# Side-chain swaps in an antibody designed against KhpA

The target was the bacterial RNA-binding protein KhpA: MEQLITTIAKAIVDHPDEVKVNREEKKGEIVYTLSVHQDDIGKVIGKQGRIAKAIRTVVYAAASGKSMRVTLKIND

The starting binder was an antibody Fv: VH: EVKLEESGGGLVQPGGSMKLSCAASGFTFSSNSMDWVRQSPEKGLEWVAEIEKTKKGIAIHYAESVKGRFTVSRDDSKSSVYLQMNSLRAEDTGIYYCSGTAFLYWGQGTLVTVSA VL: QVVLTQSPGIMSASPGEKVTITCSASSSVDNMYWFQQKPGTSPKLWIYSTSNYASGVPARFRGSGSGTSYSLTISRMEAEDAATYYCQQEETLPRTFGGGTKLEIK

Backbone model:
Amino acid sequence: MEQLITTIAKAIVDHPDEVKVNREEKKGEIVYTLSVHQDDIGKVIGKQGRIAKAIRTVVYAAASGKSMRVTLKIND
Amino acid sequence: EVKLEESGGGLVQPGGSMKLSCAASGFTFSSNSMDWVRQSPEKGLEWVAEIEKTKKGIAIHYAESVKGRFTVSRDDSKSSVYLQMNSLRAEDTGIYYCSGTAFLYWGQGTLVTVSA
Amino acid sequence: QVVLTQSPGIMSASPGEKVTITCSASSSVDNMYWFQQKPGTSPKLWIYSTSNYASGVPARFRGSGSGTSYSLTISRMEAEDAATYYCQQEETLPRTFGGGTKLEIK
Repeated sequence: MEQLITTIAKAIVDHPDEVKVNREEKKGEIVYTLSVHQDDIGKVIGKQGRIAKAIRTVVYAAASGKSMRVTLKIND
Repeated sequence: EVKLEESGGGLVQPGGSMKLSCAASGFTFSSNSMDWVRQSPEKGLEWVAEIEKTKKGIAIHYAESVKGRFTVSRDDSKSSVYLQMNSLRAEDTGIYYCSGTAFLYWGQGTLVTVSA
Repeated sequence: QVVLTQSPGIMSASPGEKVTITCSASSSVDNMYWFQQKPGTSPKLWIYSTSNYASGVPARFRGSGSGTSYSLTISRMEAEDAATYYCQQEETLPRTFGGGTKLEIK
């Protein structure tokens, strides 16, 4: 899952070397944290939301029957 | 730390003019979109304008209610965005927020009161 | 323009109660955004792109929906969740906000 999120983000951002994904397990919930370069934050959050939409689609398909939450960490 | 600080609000008569400023720090201003959003008890949150620097130049959009009266601009060397407001009306009264990076960052707002 | 209608306009919830706030769009949008605002402060991005969460948003918050129907759910209300919540679409011009839902703690 981390590798898949990383691959999607790296394909879209301008600074693929700054993409980092951390996985944490908290009280039966898996939380993925995505970090990107400050110049790429708008691509994650913004009006097209391509990275967030792609990640949500993949996480939802893979998490059938499990609770999963993606949290995108803002650089700084 | 990202900071946005609006200034220039105050009391103005209908038909008057006012210029708002928003100073930004703590992020790469030139690669981020900037928006003006206003808030009033009657209309809640209302998007006013956006300004984005793209590779093809500057893209600017306005809400229909302010088009022709308001002008948004940016100065990347000062990490600042401005809102020139002309022909002000009572319905323009509200708190004006500067917001950046797809509405992630918000200033504290500056109050604009348009009253006879 | 896309008109966003939030329901309810105001509600109260006891600690531990499940809360659901809805946002209905006048035409289909791909994503919904949610902002939390407390009195005397600026709005805060809370949920972006329907079901992704800003840093610091508690796990009890969930966003969901598609098309014209979106919701924000709190699984167990806490006192700190008392605020006004706004939905927003930013995929088409003009960018539009819902009218807000004021959530109070009992």

Binder residues carry H: or L: for the heavy or light chain, and target residues have no prefix. Numbering is sequential along each chain.

The site ran from a helix bearing Q38, D39, I41, V44 and I45, through the K47 loop, to a helix spanning A52 to Y60. Alongside lay a strand carrying R69 to L72, followed by I74.

All structures and outcomes here were computed rather than measured, with each change in binding reflecting how a prediction rated that variant's interface. Each trial was built on and compared with the current lead, initially the starting design.

## Trial 1: H:L104A

With H:L104A, the complex was predicted to form far less readily. This CDR-H3 leucine had rested against I45 and I74, and the alanine variant could not be placed reliably. Shortening the side chain probably removed important hydrophobic cover.

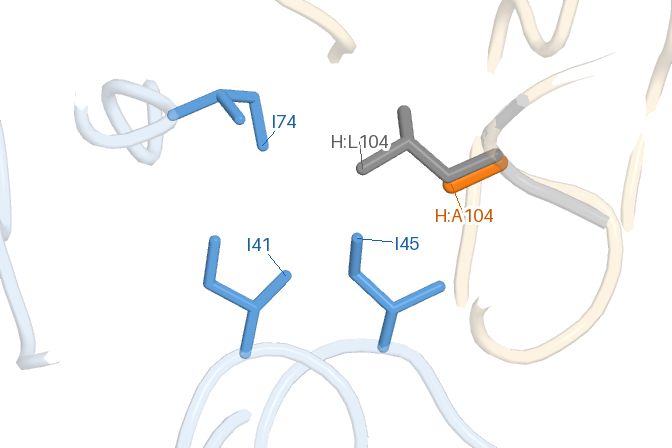
H:L104A overlaid on the earlier pose, with the old side chain gray, the new one orange and target residues I41, I45 and I74 blue. Each close-up shows one of several predicted models, with close polar atoms joined by dashes; only those that persist from model to model count as bonds in the text.

## Trial 2: H:G26S

Predicted affinity for H:G26S was severely compromised. The CDR-H1 glycine had hydrogen-bonded to Q38 through its backbone, and the variant had no dependable pose. Serine could offer the same bond, so the loop may need a conformation that favors glycine.

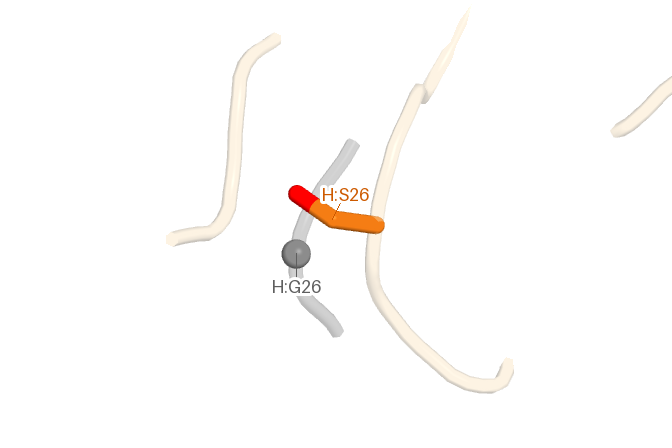
H:G26S, with no target residue close enough to draw.

## Trial 3: H:F27G + L:R95D

The swaps H:F27G + L:R95D greatly impaired modelled binding. H:F27 in CDR-H1 had leaned on Q38, while L:R95 in CDR-L3 had sat near the similarly charged K47. Aspartate might suit that lysine, but glycine may have loosened the heavy-chain loop. With paired swaps and an uncertain pose, neither could be blamed alone.

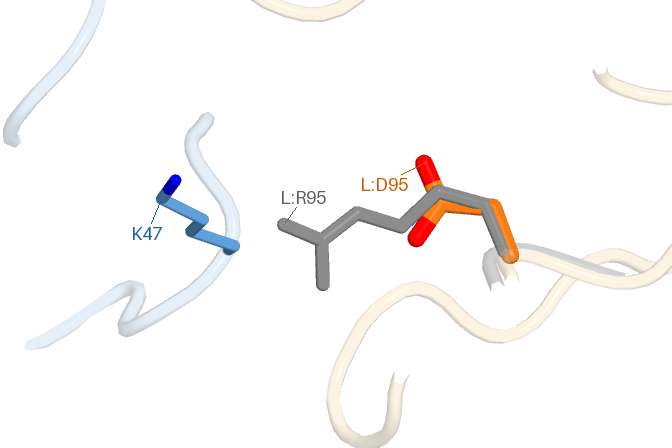
L:R95D overlaid on the earlier pose, beside K47.

## Trial 4: L:T50N + L:Y53F

After L:T50N + L:Y53F, the complex was expected to form less readily. In CDR-L2, L:T50 had grazed R56 and L:Y53 had lain against R69. Phenylalanine kept the ring without its hydroxyl, but no trustworthy pose emerged to show whether that or the asparagine mattered.

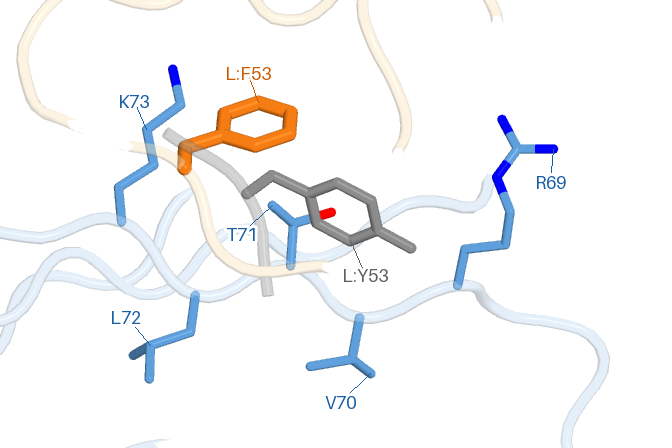
L:Y53F beside target residues R69 to K73.

## Trial 5: L:Y48F + L:N52L

Predicted affinity for L:Y48F + L:N52L improved, and the variant became the current lead. Framework residue L:F48 kept the tyrosine's contacts with V44, I45 and L72, though not A52. In CDR-L2, asparagine had only brushed A52, R56 and V70, whereas leucine settled against these and I55.

Both swaps put less polar groups on a largely hydrophobic surface, which plausibly outweighed a lost backbone hydrogen bond from L:V57 to R69.

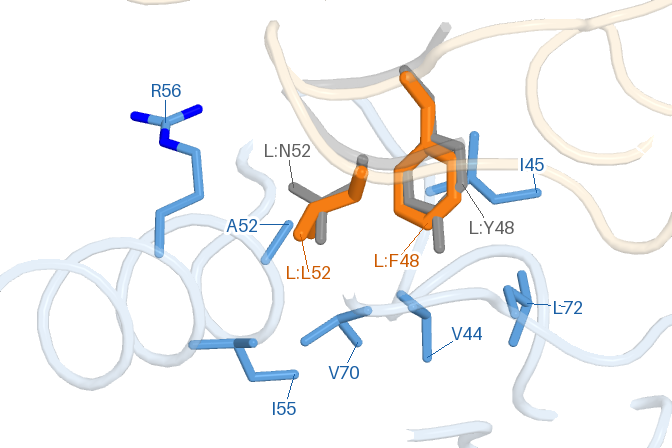
L:Y48F + L:N52L among V44, I45, A52, I55, R56, V70 and L72.

## Trial 6: L:T50E

Introducing L:T50E had essentially no net effect on computed binding, so it was not kept. Where threonine had skimmed R56, glutamate lay against it and hydrogen-bonded to Y60, while L:D30 gained a salt bridge to R56. The cost of drawing a charged group out of water may have offset these additions.

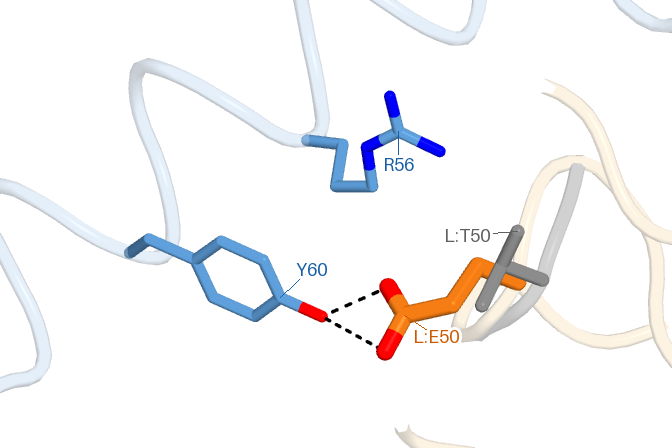
L:T50E beside R56 and Y60.

## Trial 7: L:F48Y

With the reversal L:F48Y, the complex was predicted to form less readily. Tyrosine held on to I45 but lost V44 and L72. L:L45 also lost its packing against I45, and L:S55 its backbone bond with L72. This isolated a benefit of phenylalanine in the current lead, probably because a hydroxyl fitted poorly in that nonpolar patch.

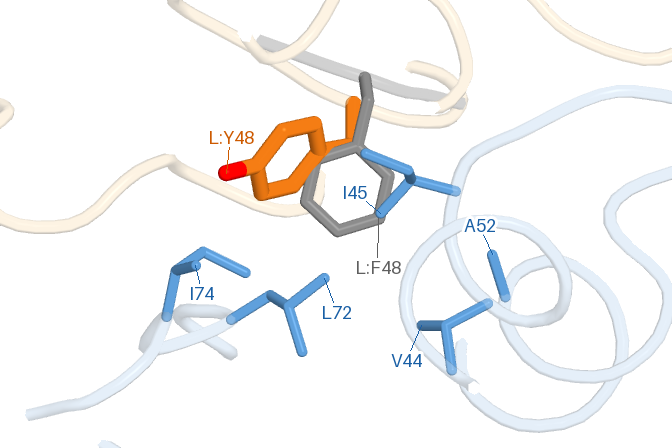
L:F48Y among V44, I45, A52, L72 and I74.

## Trial 8: L:R95P

Modelled affinity for L:R95P was about unaltered, and arginine stayed. Proline removed the positive charge near K47 but also the packing against it, and L:Y33 stopped resting on I45. Reduced repulsion and lost contact may have cancelled out.

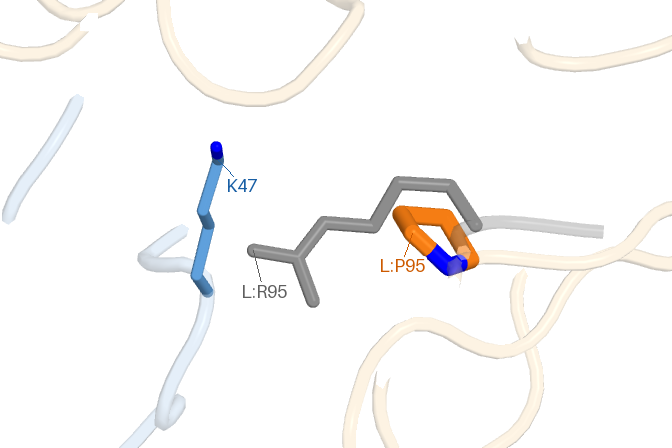
L:R95P beside K47.

## Trial 9: L:S49Q

The swap L:S49Q brought little net change in predicted binding and was dropped. The CDR-L2 serine had hydrogen-bonded to R56 through both side chain and backbone. Glutamine kept the backbone bond, touched A52 and bonded to the backbones of I45 and G49, while L:E90 lost its packing against K47. It looked like an even trade.

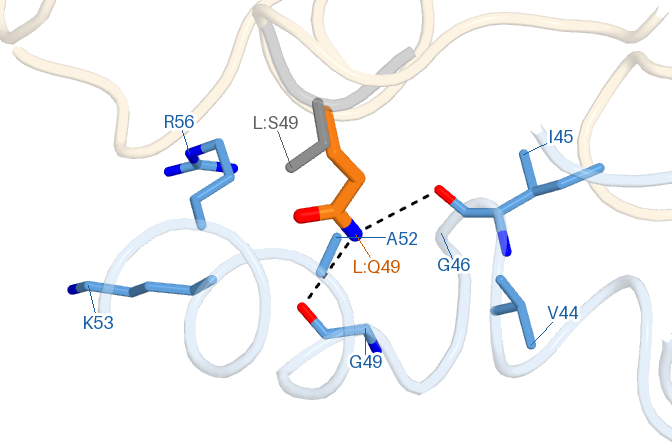
L:S49Q near I45, G49, A52 and R56.

## Trial 10: H:A102N

With H:A102N, the complex was expected to form about as readily, so alanine remained. This CDR-H3 position exchanged contact with I45 for packing against K47 and a hydrogen bond to the G42 backbone. The new interactions apparently only replaced what the small hydrophobic contact had supplied.

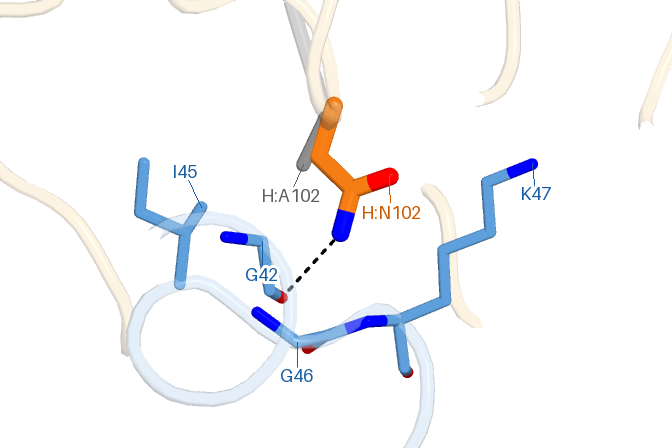
H:A102N near G42, I45, G46 and K47.

## Trial 11: H:T101V

Computed affinity for H:T101V was essentially unaltered, and the current lead stood. Threonine and valine have similar shapes, and both met I41 from CDR-H3. Replacing the hydroxyl with a methyl added no new partner, and L:Y33 lost its hydrogen bond to the G46 backbone.

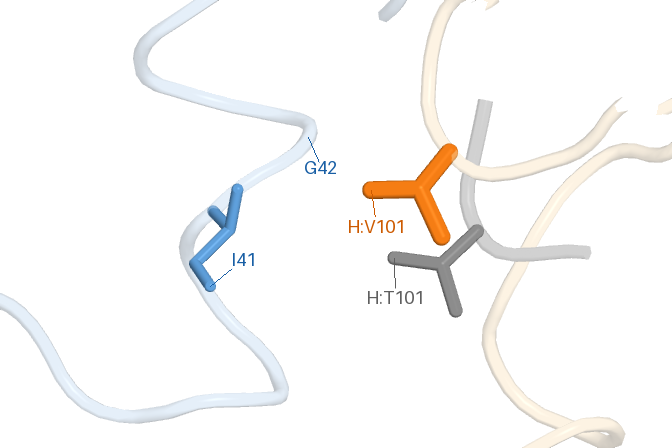
H:T101V beside I41 and G42.

## Trial 12: L:S51I

Introducing L:S51I enhanced predicted binding, and the swap joined the current lead. The CDR-L2 serine had hydrogen-bonded to Y60, whereas isoleucine spread across R56, V59 and Y60. Covering this helix face was probably worth more than the polar bond. Nearby, R56 lost a hydrogen bond with L:N31 and gained a salt bridge with L:D30.

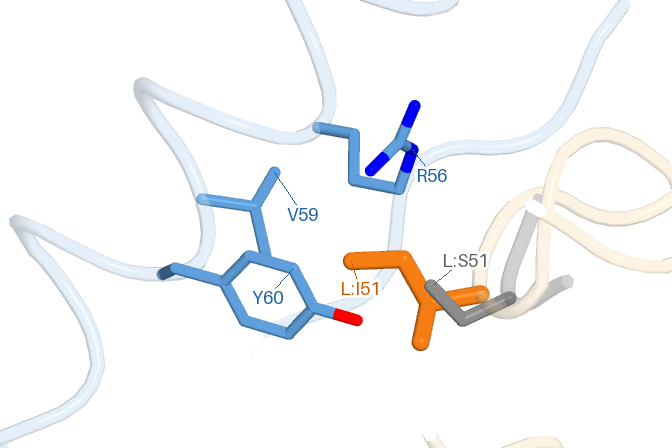
L:S51I beside R56, V59 and Y60.

## Trial 13: H:T101V + L:E90D

After H:T101V + L:E90D, the complex was predicted to form about as readily, and neither swap was kept. Valine again preserved the I41 contact. In CDR-L3, aspartate rested against K47, which glutamate had scarcely reached. Any gain may have been balanced by H:F27 and H:T28 losing their packing against Q38 and D39, respectively.

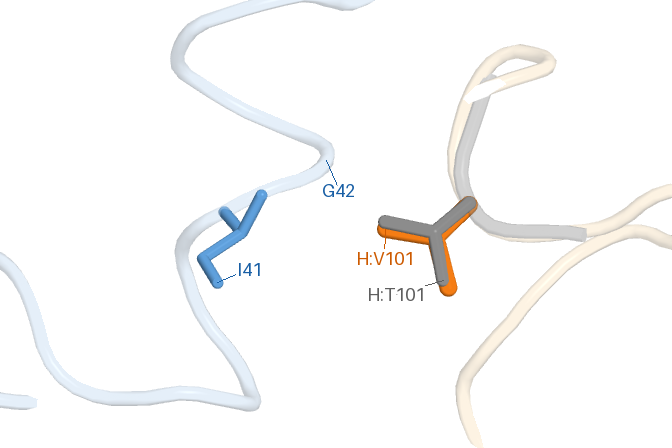
The H:T101V swap, with I41 and G42.

## Trial 14: L:D30N

Predicted affinity for L:D30N was compromised. The CDR-L1 aspartate had formed salt bridges with K53 and R56, plus a backbone hydrogen bond to R56. Asparagine only grazed R56, although L:N31 regained its bond there. Since aspartate and asparagine are nearly the same size, the missing charge was the likely cause.

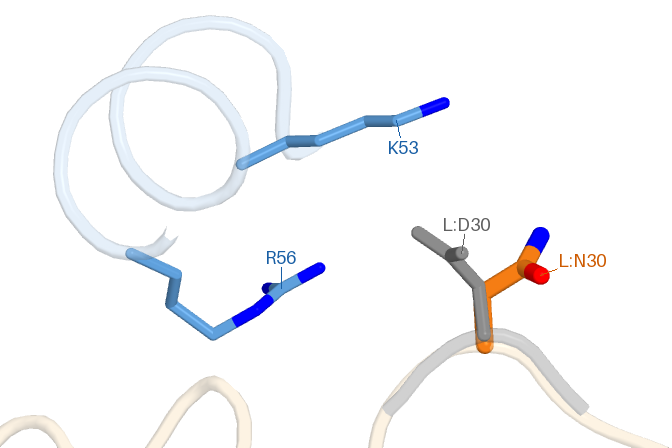
L:D30N beside K53 and R56.

## Trial 15: L:Y53R

The swap L:Y53R led to a large impairment in modelled binding. Tyrosine had lain against R69 while its backbone paired with those of V70 and L72. Arginine reached E29 for a salt bridge, but placed positive charge beside R69 and lost the V70 pairing.

Hydrogen bonds from L:S49 to R56 and from L:S55 to the I74 backbone also went, though L:E90 gained one to the K47 backbone. Repulsion may have unsettled CDR-L2 along the strand.

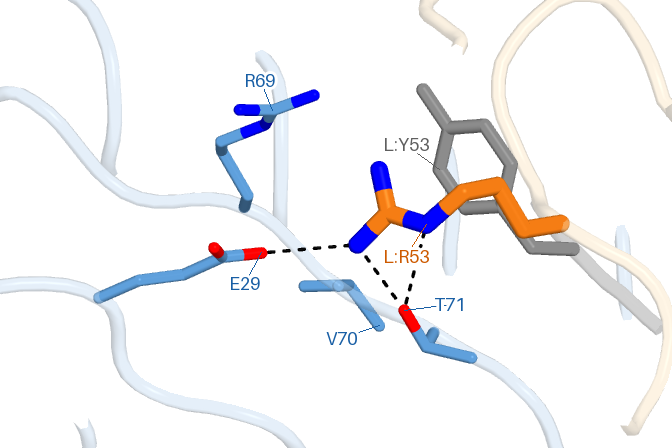
L:Y53R near E29, R69, V70 and T71.

## Trial 16: L:A54I

With L:A54I, the complex was predicted to form more readily, making this the current lead. The CDR-L2 alanine had made only glancing contact with T71, L72 and I74. Isoleucine nestled against I74, and L:S55 gained a hydrogen bond to the L72 backbone, although H:F27 lost its packing against Q38. The larger side chain probably filled spare room at the strand's end.

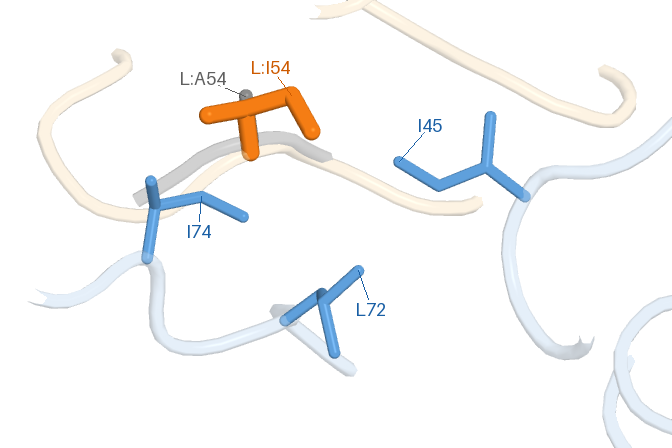
L:A54I near I45, L72 and I74.

## Trial 17: H:Y105D

Expected affinity for H:Y105D was roughly unaltered, and the swap was left out. The CDR-H3 tyrosine had lightly brushed Q38, I41 and I74, and aspartate made no lasting contact. L:F48 picked up contact with A52 and L:S55 with K73, but the swapped position itself seemed peripheral.

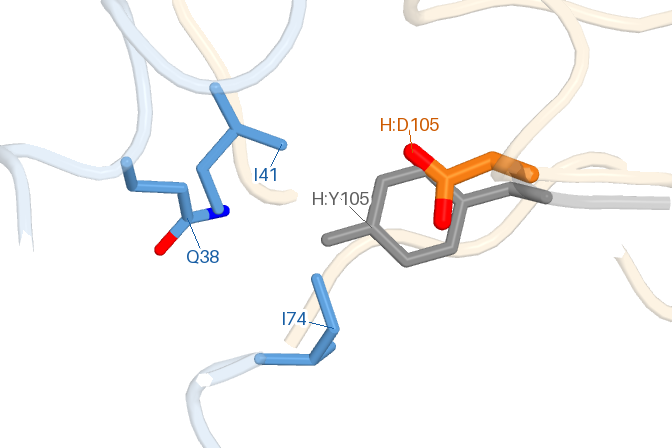
H:Y105D near Q38, I41 and I74.

## What KhpA wants from a binder

The best design came from trial 16 and carried L:Y48F + L:S51I + L:N52L + L:A54I. Its predicted binding was far better than the starting design's, and its interface was modelled with confidence.

Its sequence was: VH: EVKLEESGGGLVQPGGSMKLSCAASGFTFSSNSMDWVRQSPEKGLEWVAEIEKTKKGIAIHYAESVKGRFTVSRDDSKSSVYLQMNSLRAEDTGIYYCSGTAFLYWGQGTLVTVSA VL: QVVLTQSPGIMSASPGEKVTITCSASSSVDNMYWFQQKPGTSPKLWIFSTILYISGVPARFRGSGSGTSYSLTISRMEAEDAATYYCQQEETLPRTFGGGTKLEIK

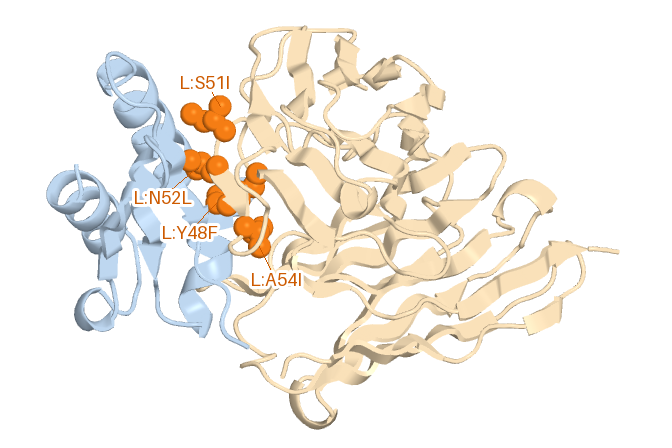
The final complex, with the target pale blue, the binder pale orange and side chains that differ from the start as orange spheres.

The predictions favored hydrophobic side chains in and beside CDR-L2: L:F48 against V44, I45 and L72, L:I51 across R56, V59 and Y60, and L:I54 against I74. L:L52 fitted the same pattern at A52, I55 and V70, though it was never tested alone.

They also favored keeping a negative charge at L:D30 near R56, a sizeable nonpolar side chain at H:L104 over I45 and I74, glycine at H:G26, and tyrosine at L:Y53, where the binder's backbone paired with the target strand.

The modelled results argued against a hydroxyl on L:F48 once L:L52 was present, and against arginine in place of L:Y53 beside R69. New hydrogen bonds from L:S49Q, L:T50E and H:A102N merely broke even. Every predicted gain came with a small or polar side chain giving way to a hydrophobic one that covered more of the target.